# Fitting a minibinder to an S4 domain-containing protein

The surface covered in this design belongs to an RNA-binding S4 domain-containing protein and has two main parts: an exposed strand near the start of the chain, and a neighbouring helix with the loop that follows it. The strand offers backbone hydrogen bonds, while nonpolar side chains from strand and helix form a patch for the binder to rest on.

Target sequence, which may be one domain of the protein: MQKITFPLQGHPHVELNQLLKLCGLCDSGGAGKQLVAEGLVKVNGKTESRKTCKILAGQKVTLGDVVITVTEE

Starting minibinder, 94 residues long: SIIPYVPLPTPTIIRRVVRMAVPEVRRRYHGDELRVVPIARLILNSGRTATLYILFDPKKGTVRKATLLWDGDDDGGGDDDDDDDAKKKKKHHQ

Here is the predicted structure of the unmutated complex.
């Protein structure tokens, strides 16, 4: 299992497809949208189908063996 | 601070900014978990801003990827992303 931490650093949220790109799970926002559309991504343990879903501090995003924790700082 | 403002984000400028940030990032982050780290904020001539992130591997001390993400608004990418928001117009008349 690979753990990744993403701090919002004053931003109110990050879009799910962009979060996947920033964490190295895909090469583009469009590729991130495809991963979400395929039902491969969970937010707080539930499959998320909204490609640009806004992810807030305290949420966890899971794709395969990777867990991304989004923090305020 | 590791977030300086820089001019137009060319690949050469991005590589230089990343190189300048790495020593501080290495000192700050340790362990086995990958870290997404904002290292610079870029301002374009238009006044738009973007944040430069790195995906840092503290175990190896290396940067795996650098990514530029435009700040602040809903049009930062030009992607189609209209999921369900259009449905909320005028349909909620309870």
């Amino acid at each position: 299992m690979q753990k990744i931490t993403f701090p919002l650093q004053g931003h109110p949220h990050v879009e799910l497809n962009q979060l996947l790109k920033l964490c190295g799970l895909c090469d583009s926002g469009g590729a991130g949208k495809q991963l979400v559309a395929e039902g491969l991504v969970k937010v707080n343990g539930k499959t998320e189908s909204r490609k640009t879903c806004k992810i807030l501090a305290g949420q966890k995003v899971t794709l395969g063996d990777v867990v991304i924790t989004v923090t305020e700082e | 601070s590791i977030i300086p403002y820089v001019p137009l984000p060319t690949p050469t400028i991005i590589r230089r900014v990343v190189r300048m940030a790495v020593p501080e990032v290495r000192r700050r982050y340790h362990g086995d978990e990958l870290r997404v780290v904002p290292i610079a904020r870029l301002i374009l001539n238009s006044g738009r801003t973007a944040t430069l992130y790195i995906l840092f591997d503290p175990k190896k001390g290396t940067v795996r990827k650098a990514t530029l993400l435009w700040d602040g608004d809903d049009d930062g990418g030009g992607d189609d992303d209209d999921d369900d928001d259009a449905k909320k117009k005028k349909k909620h008349h309870q």

Every structure and binding outcome here is a computational prediction, not a measurement.

At the outset, L34 and V36 in the binder's second strand pair their backbones with target K3 and T5. Binder V36, Y53 and L55 together cover target F6, L22 and C23. The binder's fourth strand lays K65, T67 and L69 along the target's helix and the loop beyond. We build each mutant on the best design so far, the incumbent, and compare the two. Mutations are always in the binder.

## The binder's sheet against the target's strand and helix

If we introduce L to D at position 68, what we see is steady predicted binding. Binder L68, in the fourth strand, only grazes target K21, whereas D68 makes a backbone hydrogen bond to it. A backbone bond need not depend on the side chain, which may be why such a sharp change in chemistry matters so little. The starting design remains the incumbent.

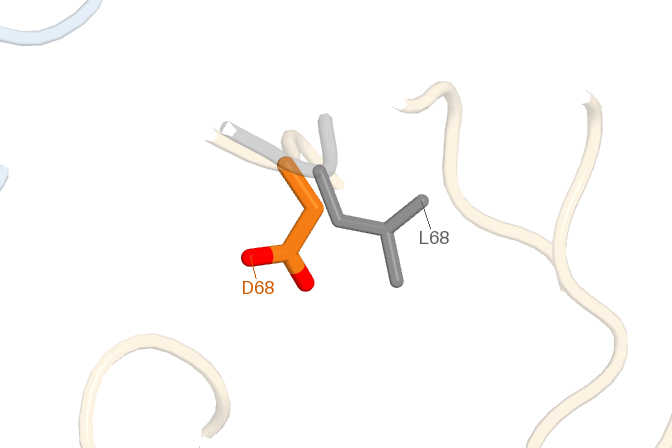
L to D at position 68, with the old side chain gray and the new one orange; target residues, blue in these close-ups, are too distant to appear here. Each close-up shows one of several predicted models, with close polar atoms joined by dashes; the text counts only contacts that most of the models share.

In this model, L to A at position 55 appears to leave the binder worse at binding the target. L55 rests against target C23, but the short alanine only brushes target L22. The binder shifts, gaining contacts with target P7 and H11 while losing those between its L34 and target Q2, its V36 and target L22, and its K65 and the target K21 backbone. The gains apparently do not make up for poorer coverage of the nonpolar patch, and we keep L55.

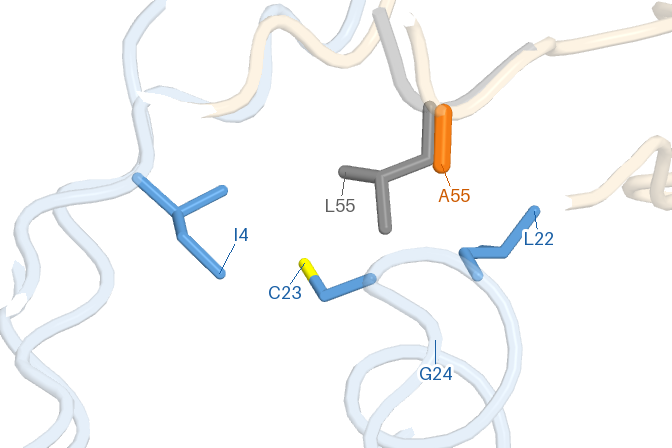
L to A at position 55, beside target I4, L22, C23 and G24.

With P to M at position 38 and L to W at position 68, the predicted affinity falls sharply. In the incumbent, P38 leans on target Q9 and L68 lightly touches target K21. The mutant cannot be placed reliably on the target, so there are no new contacts to read. Losing proline's rigidity or adding tryptophan's bulk could each be responsible, and neither mutation is kept.

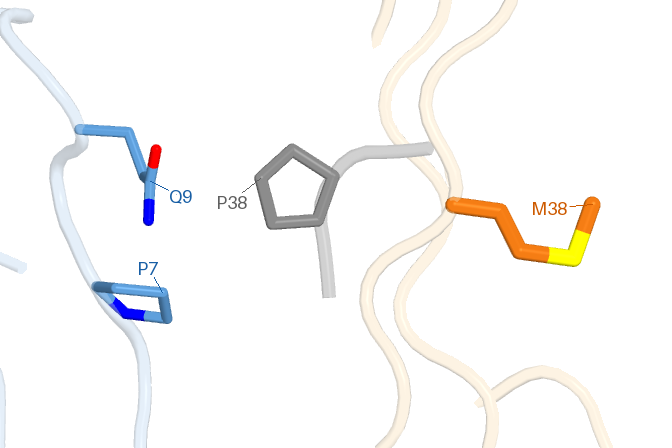
P to M at position 38 near target P7 and Q9, with the mutant overlaid on the incumbent's pose.

Introducing L to S at position 34 gives looser predicted binding. S34 keeps the backbone hydrogen bonds to target K3 and T5, but leucine's packing against target Q2 and I4 is gone and the binder moves. This suggests that strand pairing works best when a sizeable nonpolar side chain reinforces it. L34 stays.

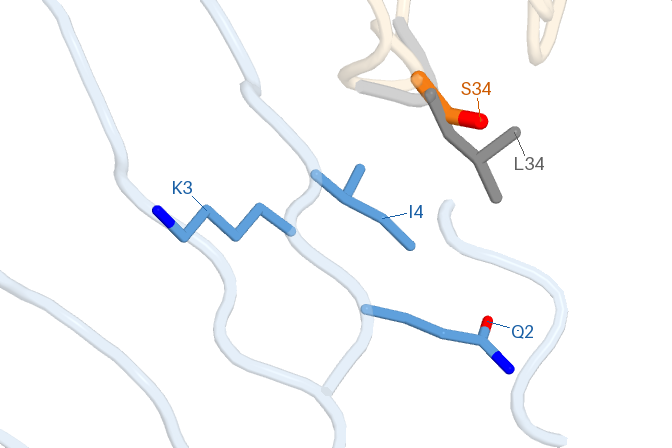
L to S at position 34, beside target Q2, K3 and I4.

In the model, Y to V at position 53 with D to V at position 81 leaves the binder much worse at binding. The ring of binder Y53 lies against target F6 and L22, while binder D81 just reaches target K33. No dependable arrangement emerges for the mutant, which we discard. Valine is probably too short to replace the ring, although the accompanying mutation prevents a firm verdict.

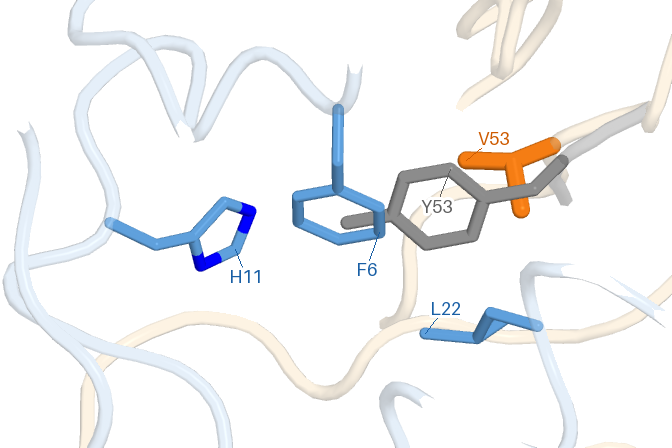
Y to V at position 53, with target F6, H11 and L22.

## Loops and helices around the binder's sheet

With G to D at position 78, the computed affinity stays about where it was. Binder G78 sits in a loop and has no lasting contact with the target. D78 brings a negative charge close to another on target E15. Like charges repel, but an exposed loop can plausibly adjust, and water softens the effect. The incumbent is unchanged.

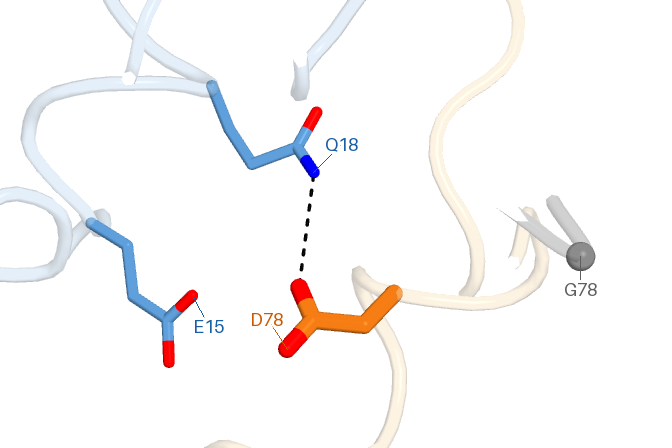
G to D at position 78 near target E15 and Q18, with the earlier binder overlaid on the new pose.

If we introduce P to S at position 11 and K to A at position 87, the prediction is looser binding. These positions lie in the binder's first and second helices, and neither holds the target before or after. The binder sits differently, but the contacts do not explain why. We drop both mutations.

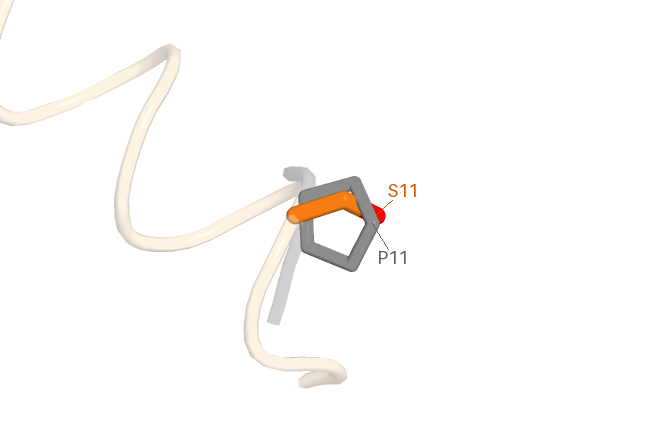
P to S at position 11, with no target residue near enough to show.

E to W at position 33 together with Y to M at position 53 appears to make the modelled binder far worse at binding. Beforehand, binder E33 lies against target K3, and Y53 covers target F6 and L22. Afterwards, the complex is too uncertain to interpret, and we reject the pair. Both mutants lacking Y53 fare very badly, which points to a need for its broad aromatic face, though each carries a second mutation.

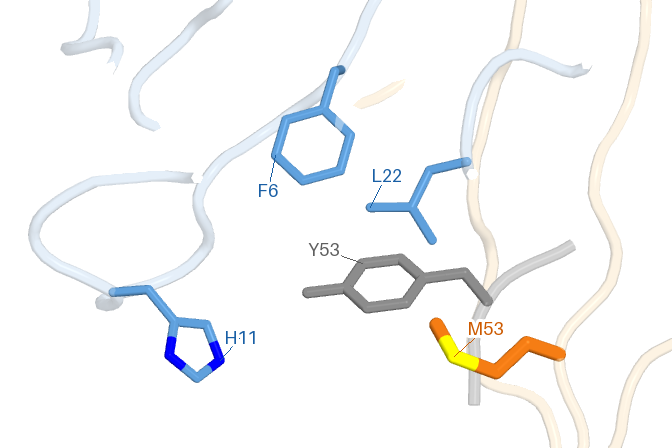
Y to M at position 53 near target F6, H11 and L22, with the mutant overlaid on the incumbent's pose.

With D to E at both positions 79 and 81, the predicted affinity falls. Both aspartates skim target K33. In the mutant, E79 has no stable contact and E81 brushes target G30, while the binder shifts and its R19 gains a hydrogen bond to target Q9. Charge is conserved, so side-chain length may matter, but such faint contacts explain little. The pair is set aside.

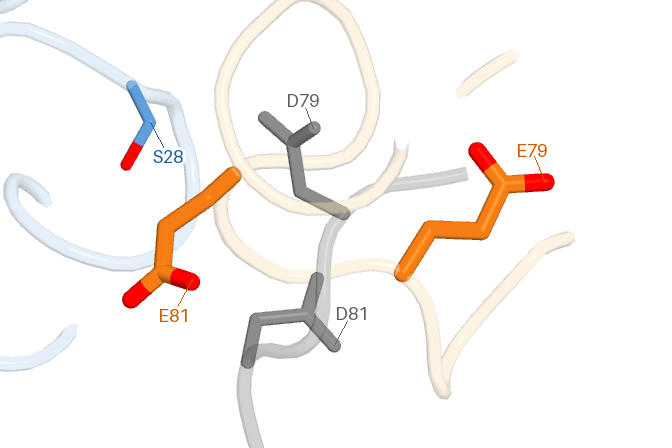
D to E at positions 79 and 81 near target S28, with the earlier binder overlaid on the new pose.

## Along the paired strands

If we introduce L to R at position 8 and R to I at position 35, what we see is tighter predicted binding. Position 8 makes no regular contact in either form. Binder R35 hardly engages target T5, whereas I35 packs against both T5 and P7. Isoleucine favors strands and suits the threonine methyl group and the proline ring, making it the likelier contributor, although it is not tested alone. Both mutations enter the new incumbent.

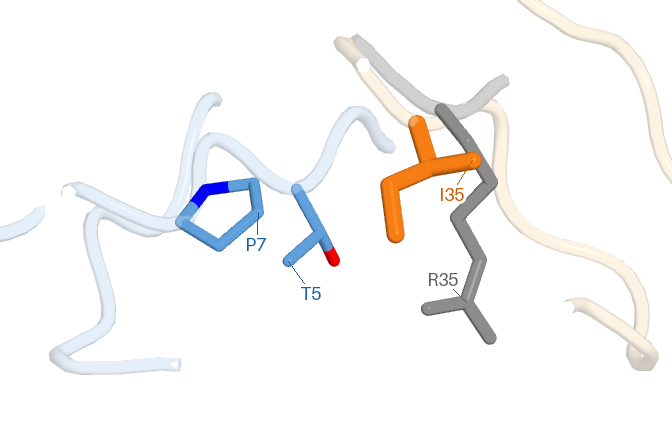
R to I at position 35, beside target T5 and P7.

In this model, V to Q at position 36 with G to D at position 76 leaves the binder far worse at binding. Binder V36 bonds to the backbone of target T5 and nestles among target F6, L22 and C23, while G76 has no consistent partner. The mutant yields no trustworthy placement. Burying a longer, polar side chain in that nonpolar patch is the probable cause, though the loop mutation may contribute. Neither goes forward.

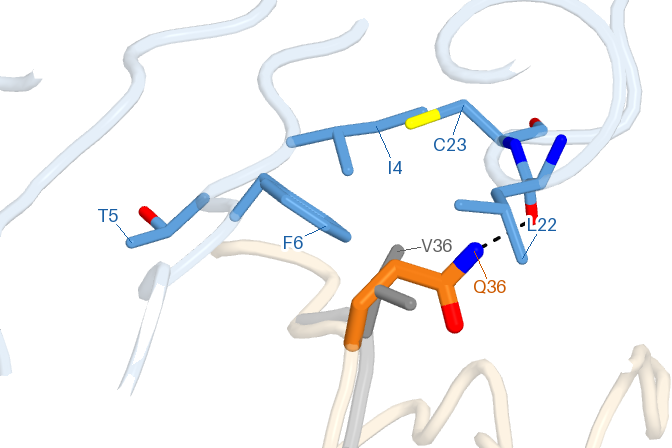
V to Q at position 36, among target I4, T5, F6, L22 and C23.

## The target's helix, its loop and the neighbouring strand

With K to E at position 65 and D to E at position 75, the expected affinity drops. In the current incumbent, K65 donates a hydrogen bond to the target C26 backbone and forms a salt bridge with target D27. E65 makes neither and rests on target G24. Position 75 loses its faint touch on target E15, and as the binder moves, its Y53 leaves target F6. Reversing the charge beside an acidic residue is the more plausible cause. We keep K65 and D75.

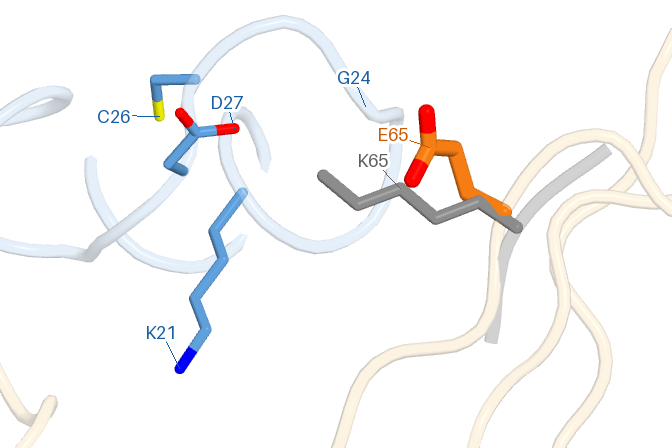
K to E at position 65, with target K21, G24, C26 and D27.

Introducing V to L at position 25 and I to M at position 35 gives steady predicted binding. Position 25, in the binder's first helix, has no settled target contact either way. M35 covers target T5 and P7 as I35 does, suggesting that this site accepts more than one nonpolar shape. The incumbent stands.

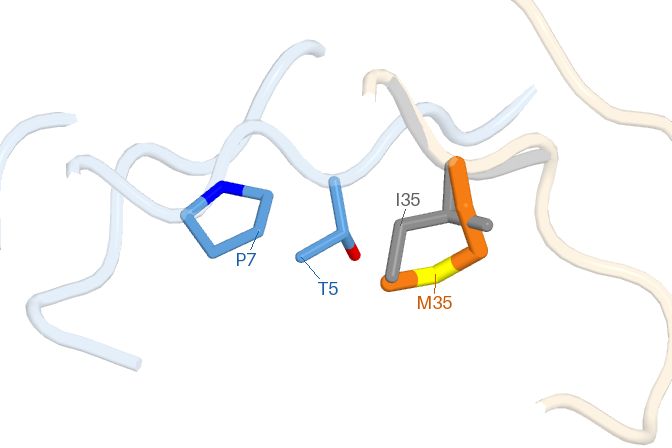
I to M at position 35, beside target T5 and P7.

In the model, L to V at position 55 with L to M at position 69 leaves the binder no better or worse at binding. Position 55 gives up target I4 but keeps C23, and position 69 gives up target Q18 but keeps L22. Unlike the earlier alanine, valine still reaches C23, which may be why it is tolerated. Both leucines remain in the incumbent.

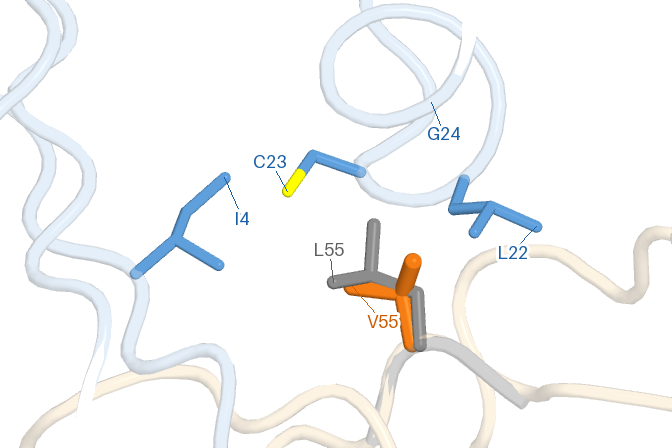
L to V at position 55, with target I4, L22, C23 and G24.

With T to M at position 67 and D to Y at position 75, the computed affinity falls. Binder T67 touches target K21 and L22, but M67 retains only L22. Y75 makes a backbone hydrogen bond to target E15, which D75 only grazes. Meanwhile the binder shifts, parting its Y53 from target F6 and its K65 from the target C26 backbone. One new bond at the edge seems a poor trade for these contacts, and we keep neither mutation.

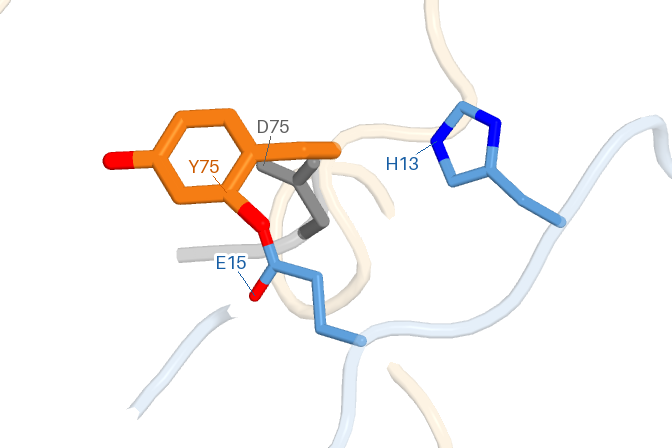
D to Y at position 75 near target H13 and E15, with the earlier binder overlaid on the new pose.

## The entry to the paired strand and the binder's first strand

If we introduce E to V at position 33 and D to E at position 79, we see tighter predicted binding. Binder E33 lies against target K3 and hydrogen-bonds to T5. V33 gives up that bond and packs against both K3 and I4 of the target, while position 79 has no persistent contact before or after. Extending the nonpolar contact along the strand is the likely benefit, but the two mutations are not separated. Both join the incumbent.

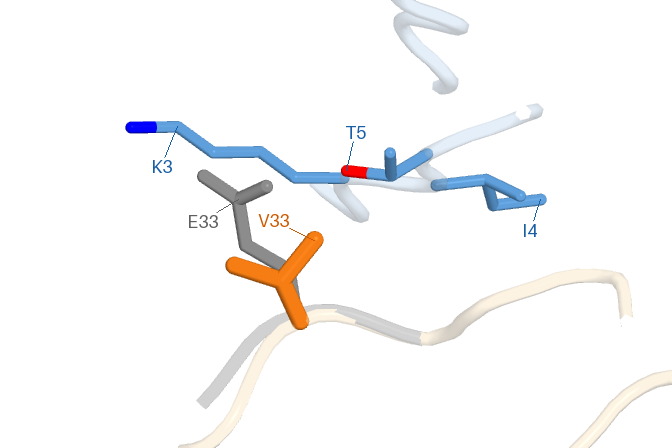
E to V at position 33, beside target K3, I4 and T5.

In this model, P to I at position 4 appears to leave the binder better at binding the target. Neither residue makes a lasting target contact, so the interface offers no direct explanation. The position lies in the binder's first strand, where isoleucine may support the sheet better than proline, which lacks a backbone hydrogen-bond donor. This mutant becomes the incumbent.

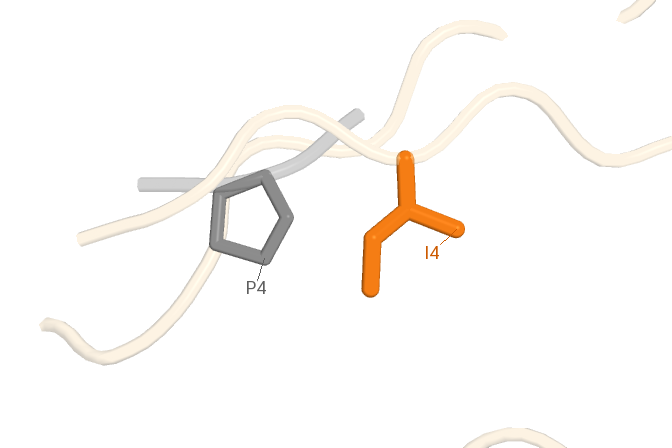
P to I at binder position 4, with the earlier binder overlaid on the new pose and no target residue near enough to show.

## The whole interface

The best design overall carries P to I at position 4, L to R at position 8, E to V at position 33, R to I at position 35 and D to E at position 79. It is predicted to bind far better than the starting design, and its interface is modelled with confidence.

Final sequence: SIIIYVPRPTPTIIRRVVRMAVPEVRRRYHGDVLIVVPIARLILNSGRTATLYILFDPKKGTVRKATLLWDGDDDGGGEDDDDDDAKKKKKHHQ

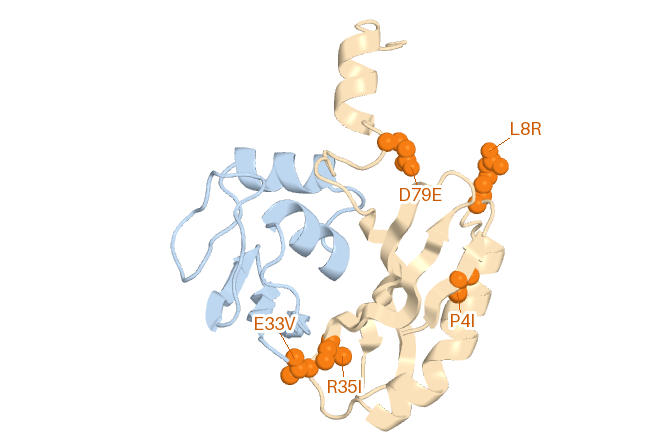
The final complex, with the target pale blue, the binder pale orange and the side chains that differ from the start as orange spheres.

The predictions favor a binder that pairs a strand with target K3 and T5 and lines that strand with nonpolar side chains. Here that means valine at position 33, leucine at 34, isoleucine or methionine at 35 and a compact valine at 36. Over target F6, L22 and C23, they also favor an aromatic residue at binder position 53 and a nonpolar residue larger than alanine at 55.

Around this centre, they favor a positive side chain at binder position 65, facing target D27 and the C26 backbone. Along the target's helix, threonine suits position 67, and leucine or methionine suits 69. In the final model, binder Y29 and P38 also meet target Q9, and binder D75 forms a salt bridge with target K21. Away from the target, isoleucine is preferred to proline at binder position 4.

The predictions argue against cutting binder L34 or L55 down to very small side chains. With less certainty, because these mutations come paired with others, they also discourage a polar residue at position 36, removal of the proline at 38 or the ring at 53, a negative charge at 65 and a long side chain at 67. New hydrogen bonds at the margins appear not to be worth having when they come at the cost of the central packing.